The starting design was a helical minibinder of 90 residues, modelled against a DUF1474 family protein from Macrococcus.

Target sequence: MKQSLFFNLDNEVNKLSIIQERLADLGQLNNWFMEDYYSYTSMDAECRDMHARSYSEQRIKLDQQFYLMEKYQEELKEVYVNLDKFLTEARDKGELKND

Starting binder sequence: MSLEEKKEEFIKKVEEAAKEAPNKSRKENKKKLKELYAEKKELVAEAKKEEKEAKARGDKAGAKKFKRLILELRMLSGRMVLLIVLYVLL

Structure prediction before any mutation:
Amino acid sequence: MKQSLFFNLDNEVNKLSIIQERLADLGQLNNWFMEDYYSYTSMDAECRDMHARSYSEQRIKLDQQFYLMEKYQEELKEVYVNLDKFLTEARDKGELKND
Amino acid sequence: MSLEEKKEEFIKKVEEAAKEAPNKSRKENKKKLKELYAEKKELVAEAKKEEKEAKARGDKAGAKKFKRLILELRMLSGRMVLLIVLYVLL
């Protein structure tokens, strides 16, 4: 494997590692959201009052989670595009062997 | 210290963490966020225990008070952690 191809692939693998950490952190944030707002066994008057008072805050947090999901999805798409590009270029130059 | 007082101290900790978040690394803010959620989880568990005991002794007002405290802790911590999310996830 050419050294330049190795560095390009290693760089993209490092980006994947970071994005994976961010997705795990986002998943943990969603778990805490569910614990905070959606772990009740009944919807009594106090729980209804809590949801009415927190509706705008819940919406902001859901909008933020959606924004982060879209951001990380776009970053993953860029990694895929780069990997496809590097491997296609290397194959076209005969720098890959299928051993 | 009463659970209400422990809640007020927790609110101060969340506010202090949010104030310091711009001056700390992403790793430091992530650690603080995990610590705050662990403390909140312990406070909620203590309040759930008190609610159960109040129900068992027939103290409906006490049980309702602790249930309200649980809901307040869950809602309040979510509000205050938003700034840490901005400095950890972005």

The binder met the largely helical target with its second, third and fourth helices. On helix 2, L33, K34 and Y37 gathered around target W32, flanked by salt bridges from K30 to target D25 and from K40 to target D36. On helix 3, K67 paired with target D44, L71 lay against target E46, C47 and M50, and R74 reached target D36 and S39. Near the binder's C-terminus, V85, L89 and L90 rested on the stretch from target Q64 to Y72.

All structures and outcomes described here were computed, and none was measured in an experiment. Each mutant was made from, and compared with, the working design, meaning the best one up to that point.

## Mutant 1: L71N

With L71N swapped in, the binder was predicted to bind about as well as the starting design. In helix 3, the leucine had touched target E46, C47 and M50. The polar asparagine kept only M50 but added a hydrogen bond to target Y40, while binder L82 and L90 picked up contacts further along. Gains and losses apparently balanced, and the substitution was not kept.

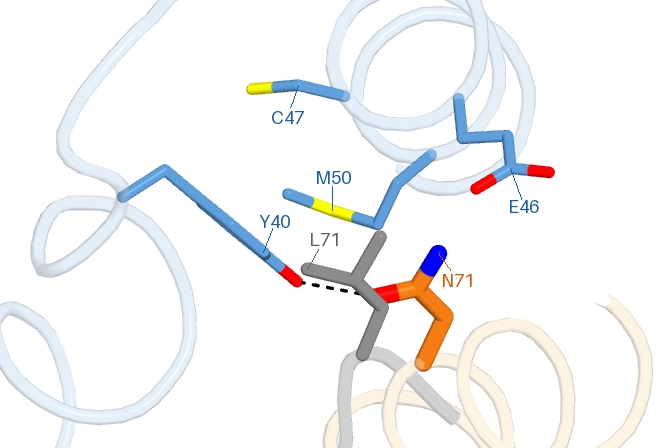
L71N beside target Y40, E46, C47 and M50, with the old side chain in gray, the new one in orange and target residues in blue. Here and below, any dashes link polar atoms that lie close in one sampled model; the description keeps to bonds found in a majority of the models.

## Mutant 2: Y37I

Introduced into the working design, Y37I produced a loss in predicted binding. The tyrosine, in helix 2, had rested against target W32. The mutant could not be placed reliably on the target, so its contacts were unknown. A shorter, branched isoleucine may be a poor replacement for a broad ring beside a tryptophan. The tyrosine stayed.

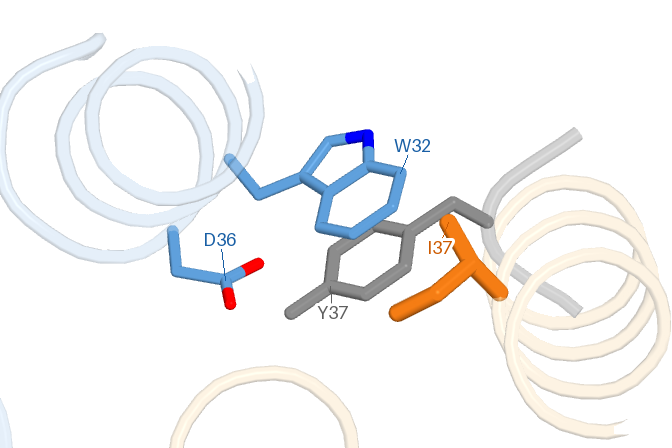
Binder Y37I with target W32 and D36.

## Mutant 3: K40A

In predicted binding, the K40A mutant was impaired. The helix 2 lysine had formed a salt bridge with target D36, and with alanine no dependable arrangement of the complex emerged. Alanine has neither charge nor reach, which suggested that the ion pair helped hold the helix in place. K40 was retained.

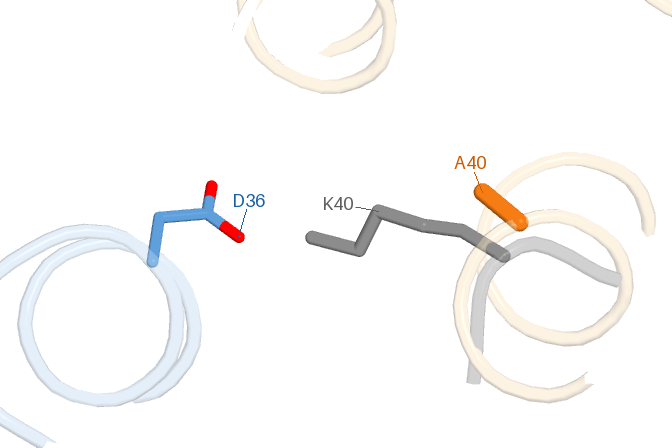
Binder K40A with target D36.

## Mutant 4: K64M

Modelled binding under K64M was essentially preserved. The lysine, in helix 3, had leaned on target E46, whereas methionine found no lasting partner. The bridge from binder K67 to target D44 and the contact of binder L71 with target E46 also disappeared, while binder L82 met target Q64. The contacts did not explain why these losses cost so little. The working design stayed as it was.

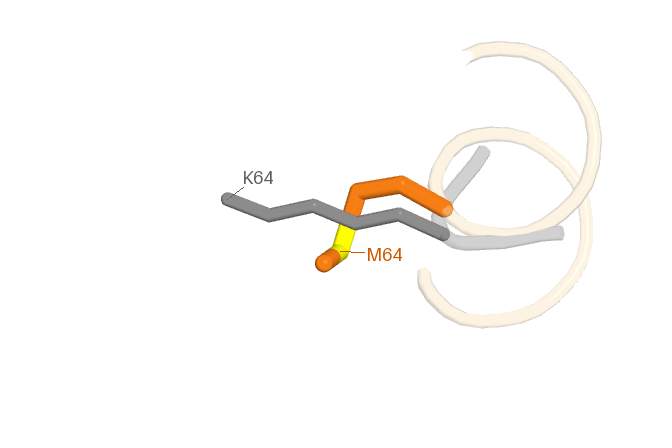
K64M, with the old binder laid onto the new pose and no target residue near enough to draw.

## Mutant 5: R74L and L89F

Together, R74L and L89F hurt predicted binding. In helix 3, R74 had lain against target D36 and hydrogen-bonded to target S39. In helix 4, L89 had touched target D25 and L68, with a backbone hydrogen bond to target Y72. The double mutant's placement was uncertain. Lost polar contacts at 74 or crowding at 89 could have been responsible, and this mutant could not separate them. Both substitutions were dropped.

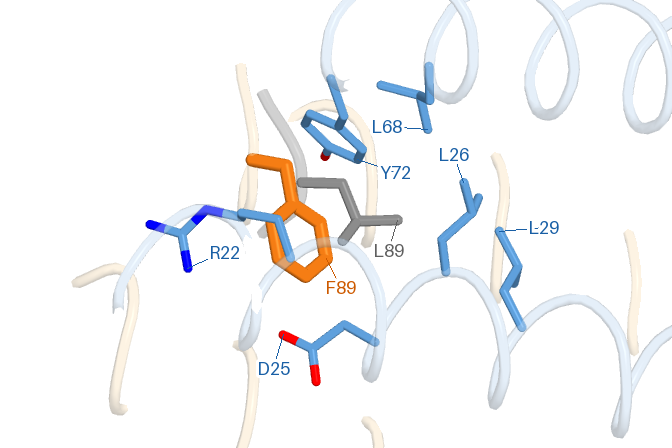
L89F laid onto the earlier design's pose, with target R22, D25, L26, L29, L68 and Y72.

## Mutant 6: R74N

With R74N alone, the binder ended up weaker in the prediction, again without a trustworthy fit to the target. Asparagine can donate hydrogen bonds, but it is neutral and much shorter than arginine. Polarity alone was therefore probably not enough to replace the contacts with target D36 and S39. The arginine remained.

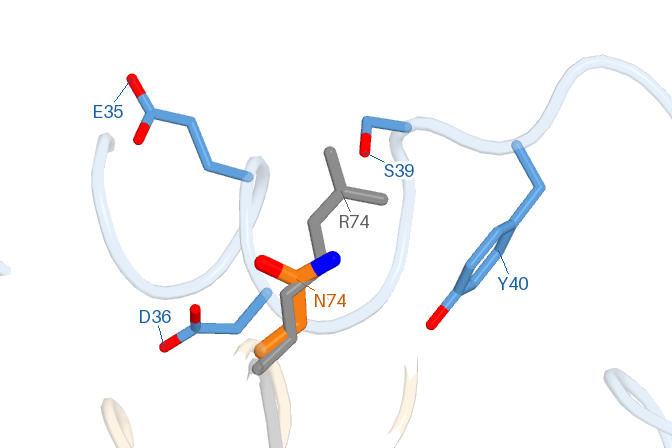
R74N laid onto the earlier design's pose, with target E35, D36, S39 and Y40.

## Mutant 7: M75F

Introduced into the working design, M75F produced a large gain in predicted binding. The helix 3 methionine had touched target R53, while phenylalanine settled against target Y37, M50 and H51. A rigid ring plausibly suited these aromatic and sulfur-containing neighbours, burying more surface than a flexible chain.

Elsewhere, binder R26 gained a salt bridge to target D25, binder Y37 a hydrogen bond to target D36, and binder L82 a contact with target I60. Binder L89 and L90 let go of target D25 and K71, respectively. This mutant became the working design.

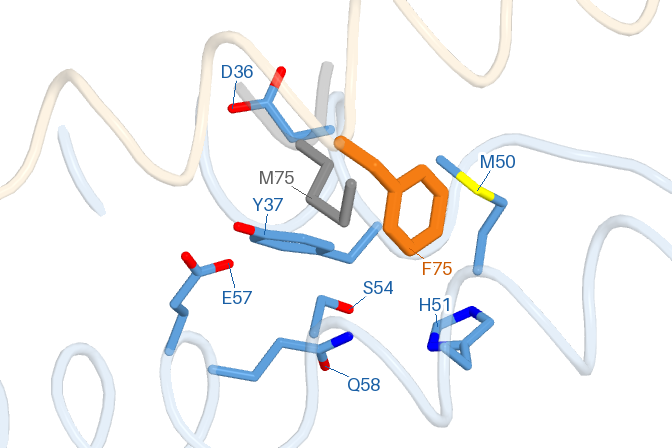
Binder M75F with target D36, Y37, M50, H51, S54, E57 and Q58.

## Mutant 8: E72M

In predicted binding, the E72M mutant was severely impaired and had no well-defined position on the target. The helix 3 glutamate had only grazed target M50, so its contacts did not account for the size of the loss. A residue at the edge of an interface is not necessarily free to change. E72 was kept.

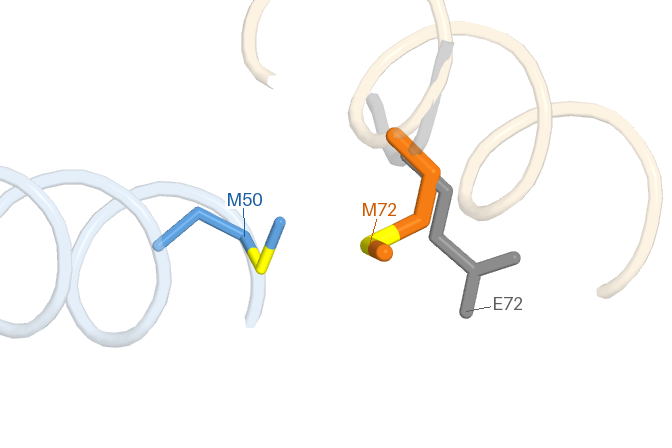
E72M laid onto the earlier design's pose, with target M50.

## Mutant 9: K67R

Computed binding under K67R was greatly weakened. The helix 3 lysine had formed a salt bridge with target D44, and the arginine mutant could not be docked with confidence. Since the charge was conserved, the bulkier, flat guanidinium group may have fitted poorly beside this target loop. That remained a guess, particularly as mutant 4 had lost the same bridge at little cost. The lysine stayed.

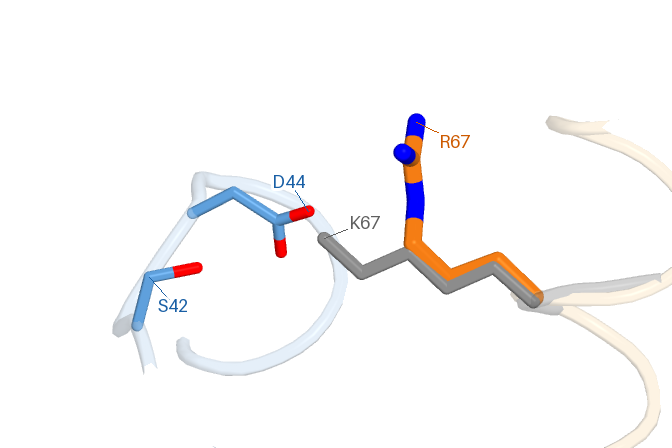
K67R laid onto the earlier design's pose, with target S42 and D44.

## Mutant 10: K41Y

The K41Y substitution helped predicted binding. The lysine, in helix 2, had hardly reached target E35. Tyrosine lay against target W32 and E35 and made hydrogen bonds to the W32 backbone and to D36. A ring tipped with a hydroxyl seemed well matched to a spot offering both aromatic surface and polar partners.

Binder R74 gained a hydrogen bond to the backbone of target D36, but binder Y37 lost its bond to that residue. A hydrogen bond to target K61 passed from the backbone of binder G78 to binder S77, and binder R79 left target E57. K41Y joined M75F in the working design.

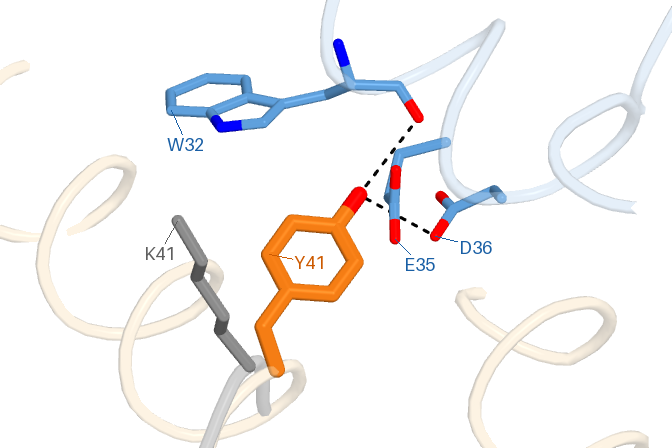
Binder K41Y with target W32, E35 and D36.

## Mutant 11: R79N

With R79N swapped in, the binder was expected to bind much like the working design. Neither arginine nor asparagine held a persistent target contact from this helix 4 position, which probably explained the indifference. The hydrogen bonds just gained by binder R74 and S77 vanished without evident cost. The substitution was not adopted at this step.

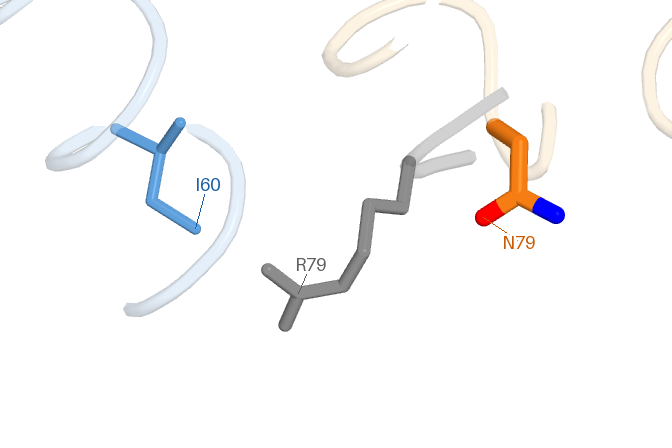
Binder R79N with target I60.

## Mutant 12: K40E

Introduced into the working design, K40E produced a large loss in predicted binding, and the complex could not be modelled reliably. The substitution put a negative charge where lysine had paired with target D36, likely turning attraction into repulsion. Like K40A, it pointed to a need for positive charge here, and it was discarded.

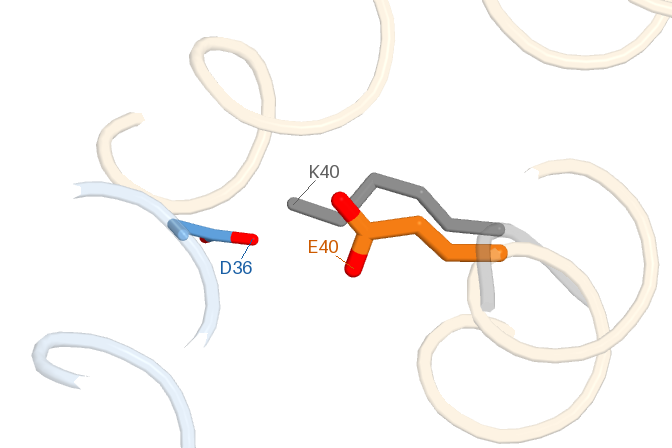
K40E laid onto the earlier design's pose, with target D36.

## Mutant 13: K34W and R79N

In predicted binding, the mutant combining K34W and R79N was improved. In helix 2, K34 had touched only target W32, whereas tryptophan spread across target D25, Q28, L29 and W32. N79 again had no stable partner. Because R79N alone had been neutral in the same design, the gain most likely came from the broad indole covering more of the target helix.

Binder R26 also gained a hydrogen bond to target Y72. Binder K30 lost a salt bridge to target E21, L33 its contact with target W32, and S77 its bond to target K61. Both substitutions were carried forward.

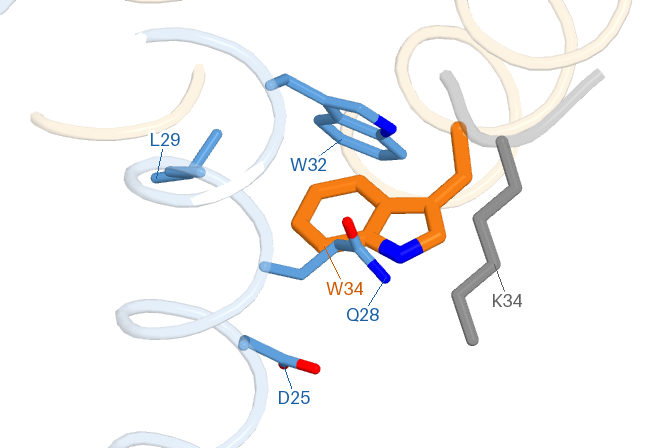
Binder K34W with target D25, Q28, L29 and W32.

## Mutant 14: R74Y

Predicted binding under R74Y was sharply reduced. In the working design, the arginine lay against target D36 and Y40, and the tyrosine mutant had no credible placement. Although rings had helped at other positions, this one apparently could not stand in for a long, flexible, positive side chain next to an aspartate. R74 was retained.

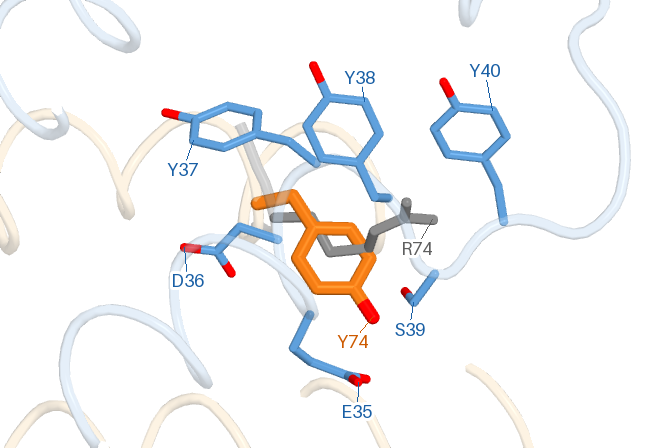
R74Y laid onto the earlier design's pose, with target E35, D36, Y37, Y38, S39 and Y40.

## Mutant 15: K30H and F75R

The pairing of K30H and F75R hurt predicted binding. In helix 2, histidine replaced the lysine's salt bridge to target D25 with a hydrogen bond. In helix 3, F75 had nestled against target Y37, M50, H51 and S54. Arginine kept S54 but turned toward target R53, touching it and hydrogen-bonding to its backbone, and formed a salt bridge with target E57.

Binder V85 and L89 gained contacts around target D25, L26 and L29, while binder R26 lost its bond to target Y72 and binder W34 slipped off target L29. Vacating the phenylalanine's site would fit the earlier result with M75F, but neither substitution was tested alone. Neither was kept.

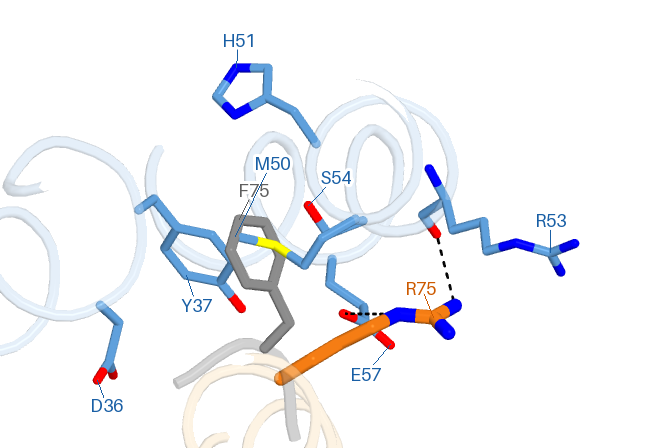
Binder F75R with target D36, Y37, M50, H51, R53, S54 and E57.

## Mutant 16: R74A

With R74A swapped in, the binder ended up far weaker in the prediction, and its position on the target was unresolved. A methyl group could hardly reproduce the arginine's contacts with target D36 and Y40. Every replacement tried here had removed the positive charge and fared worse, suggesting that charge, probably together with reach, mattered. The working design was unchanged.

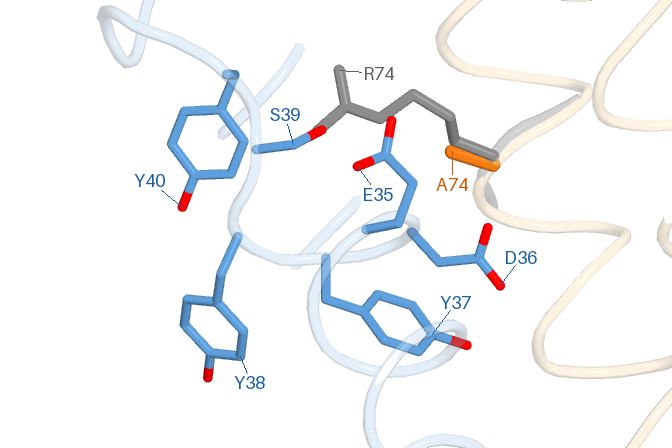
R74A laid onto the earlier design's pose, with target E35, D36, Y37, Y38, S39 and Y40.

## The final design

The best design overall was mutant 13, carrying K34W, K41Y, M75F and R79N. It was predicted to bind far better than the starting design, and its interface was modelled with confidence.

Final binder sequence: MSLEEKKEEFIKKVEEAAKEAPNKSRKENKKKLWELYAEKYELVAEAKKEEKEAKARGDKAGAKKFKRLILELRFLSGNMVLLIVLYVLL

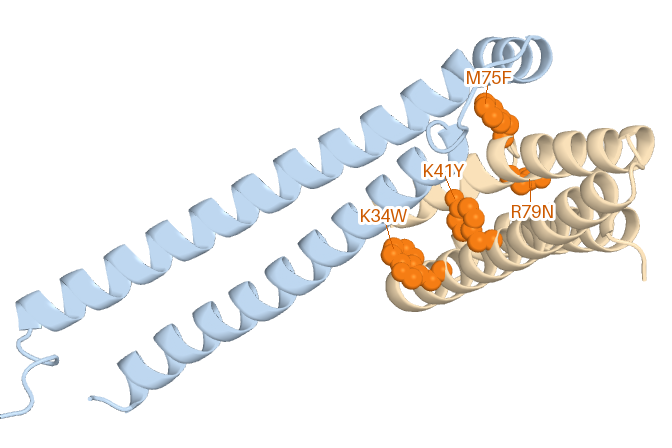
The final complex, with the target in pale blue, the binder in pale orange and the side chains that differ from the start as orange spheres.

The predictions favored aromatic side chains at two sites. One surrounded target W32, which was met by binder W34, Y37 and Y41, the last also supplying hydrogen bonds. The other lay among target Y37, M50 and H51, where binder F75 brought the largest gain.

They also favored positive side chains facing the target's acidic residues, above all binder K40 and R74 near target D36, and lysine rather than arginine at binder 67, opposite target D44. Binder K30 and R68 added salt bridges to target D25 and E46, while V81, I84, V85 and V88 laid aliphatic side chains along the target helix from E57 to L68. These contacts were not tested individually.

Binder positions 64, 71 and 79 tolerated the substitutions tried. The changes to avoid, by these predictions, were removing or reversing the positive charges near target D36, trading binder Y37 for isoleucine, and assuming that K67R or E72M would be harmless because one conserved charge and the other lay at the periphery.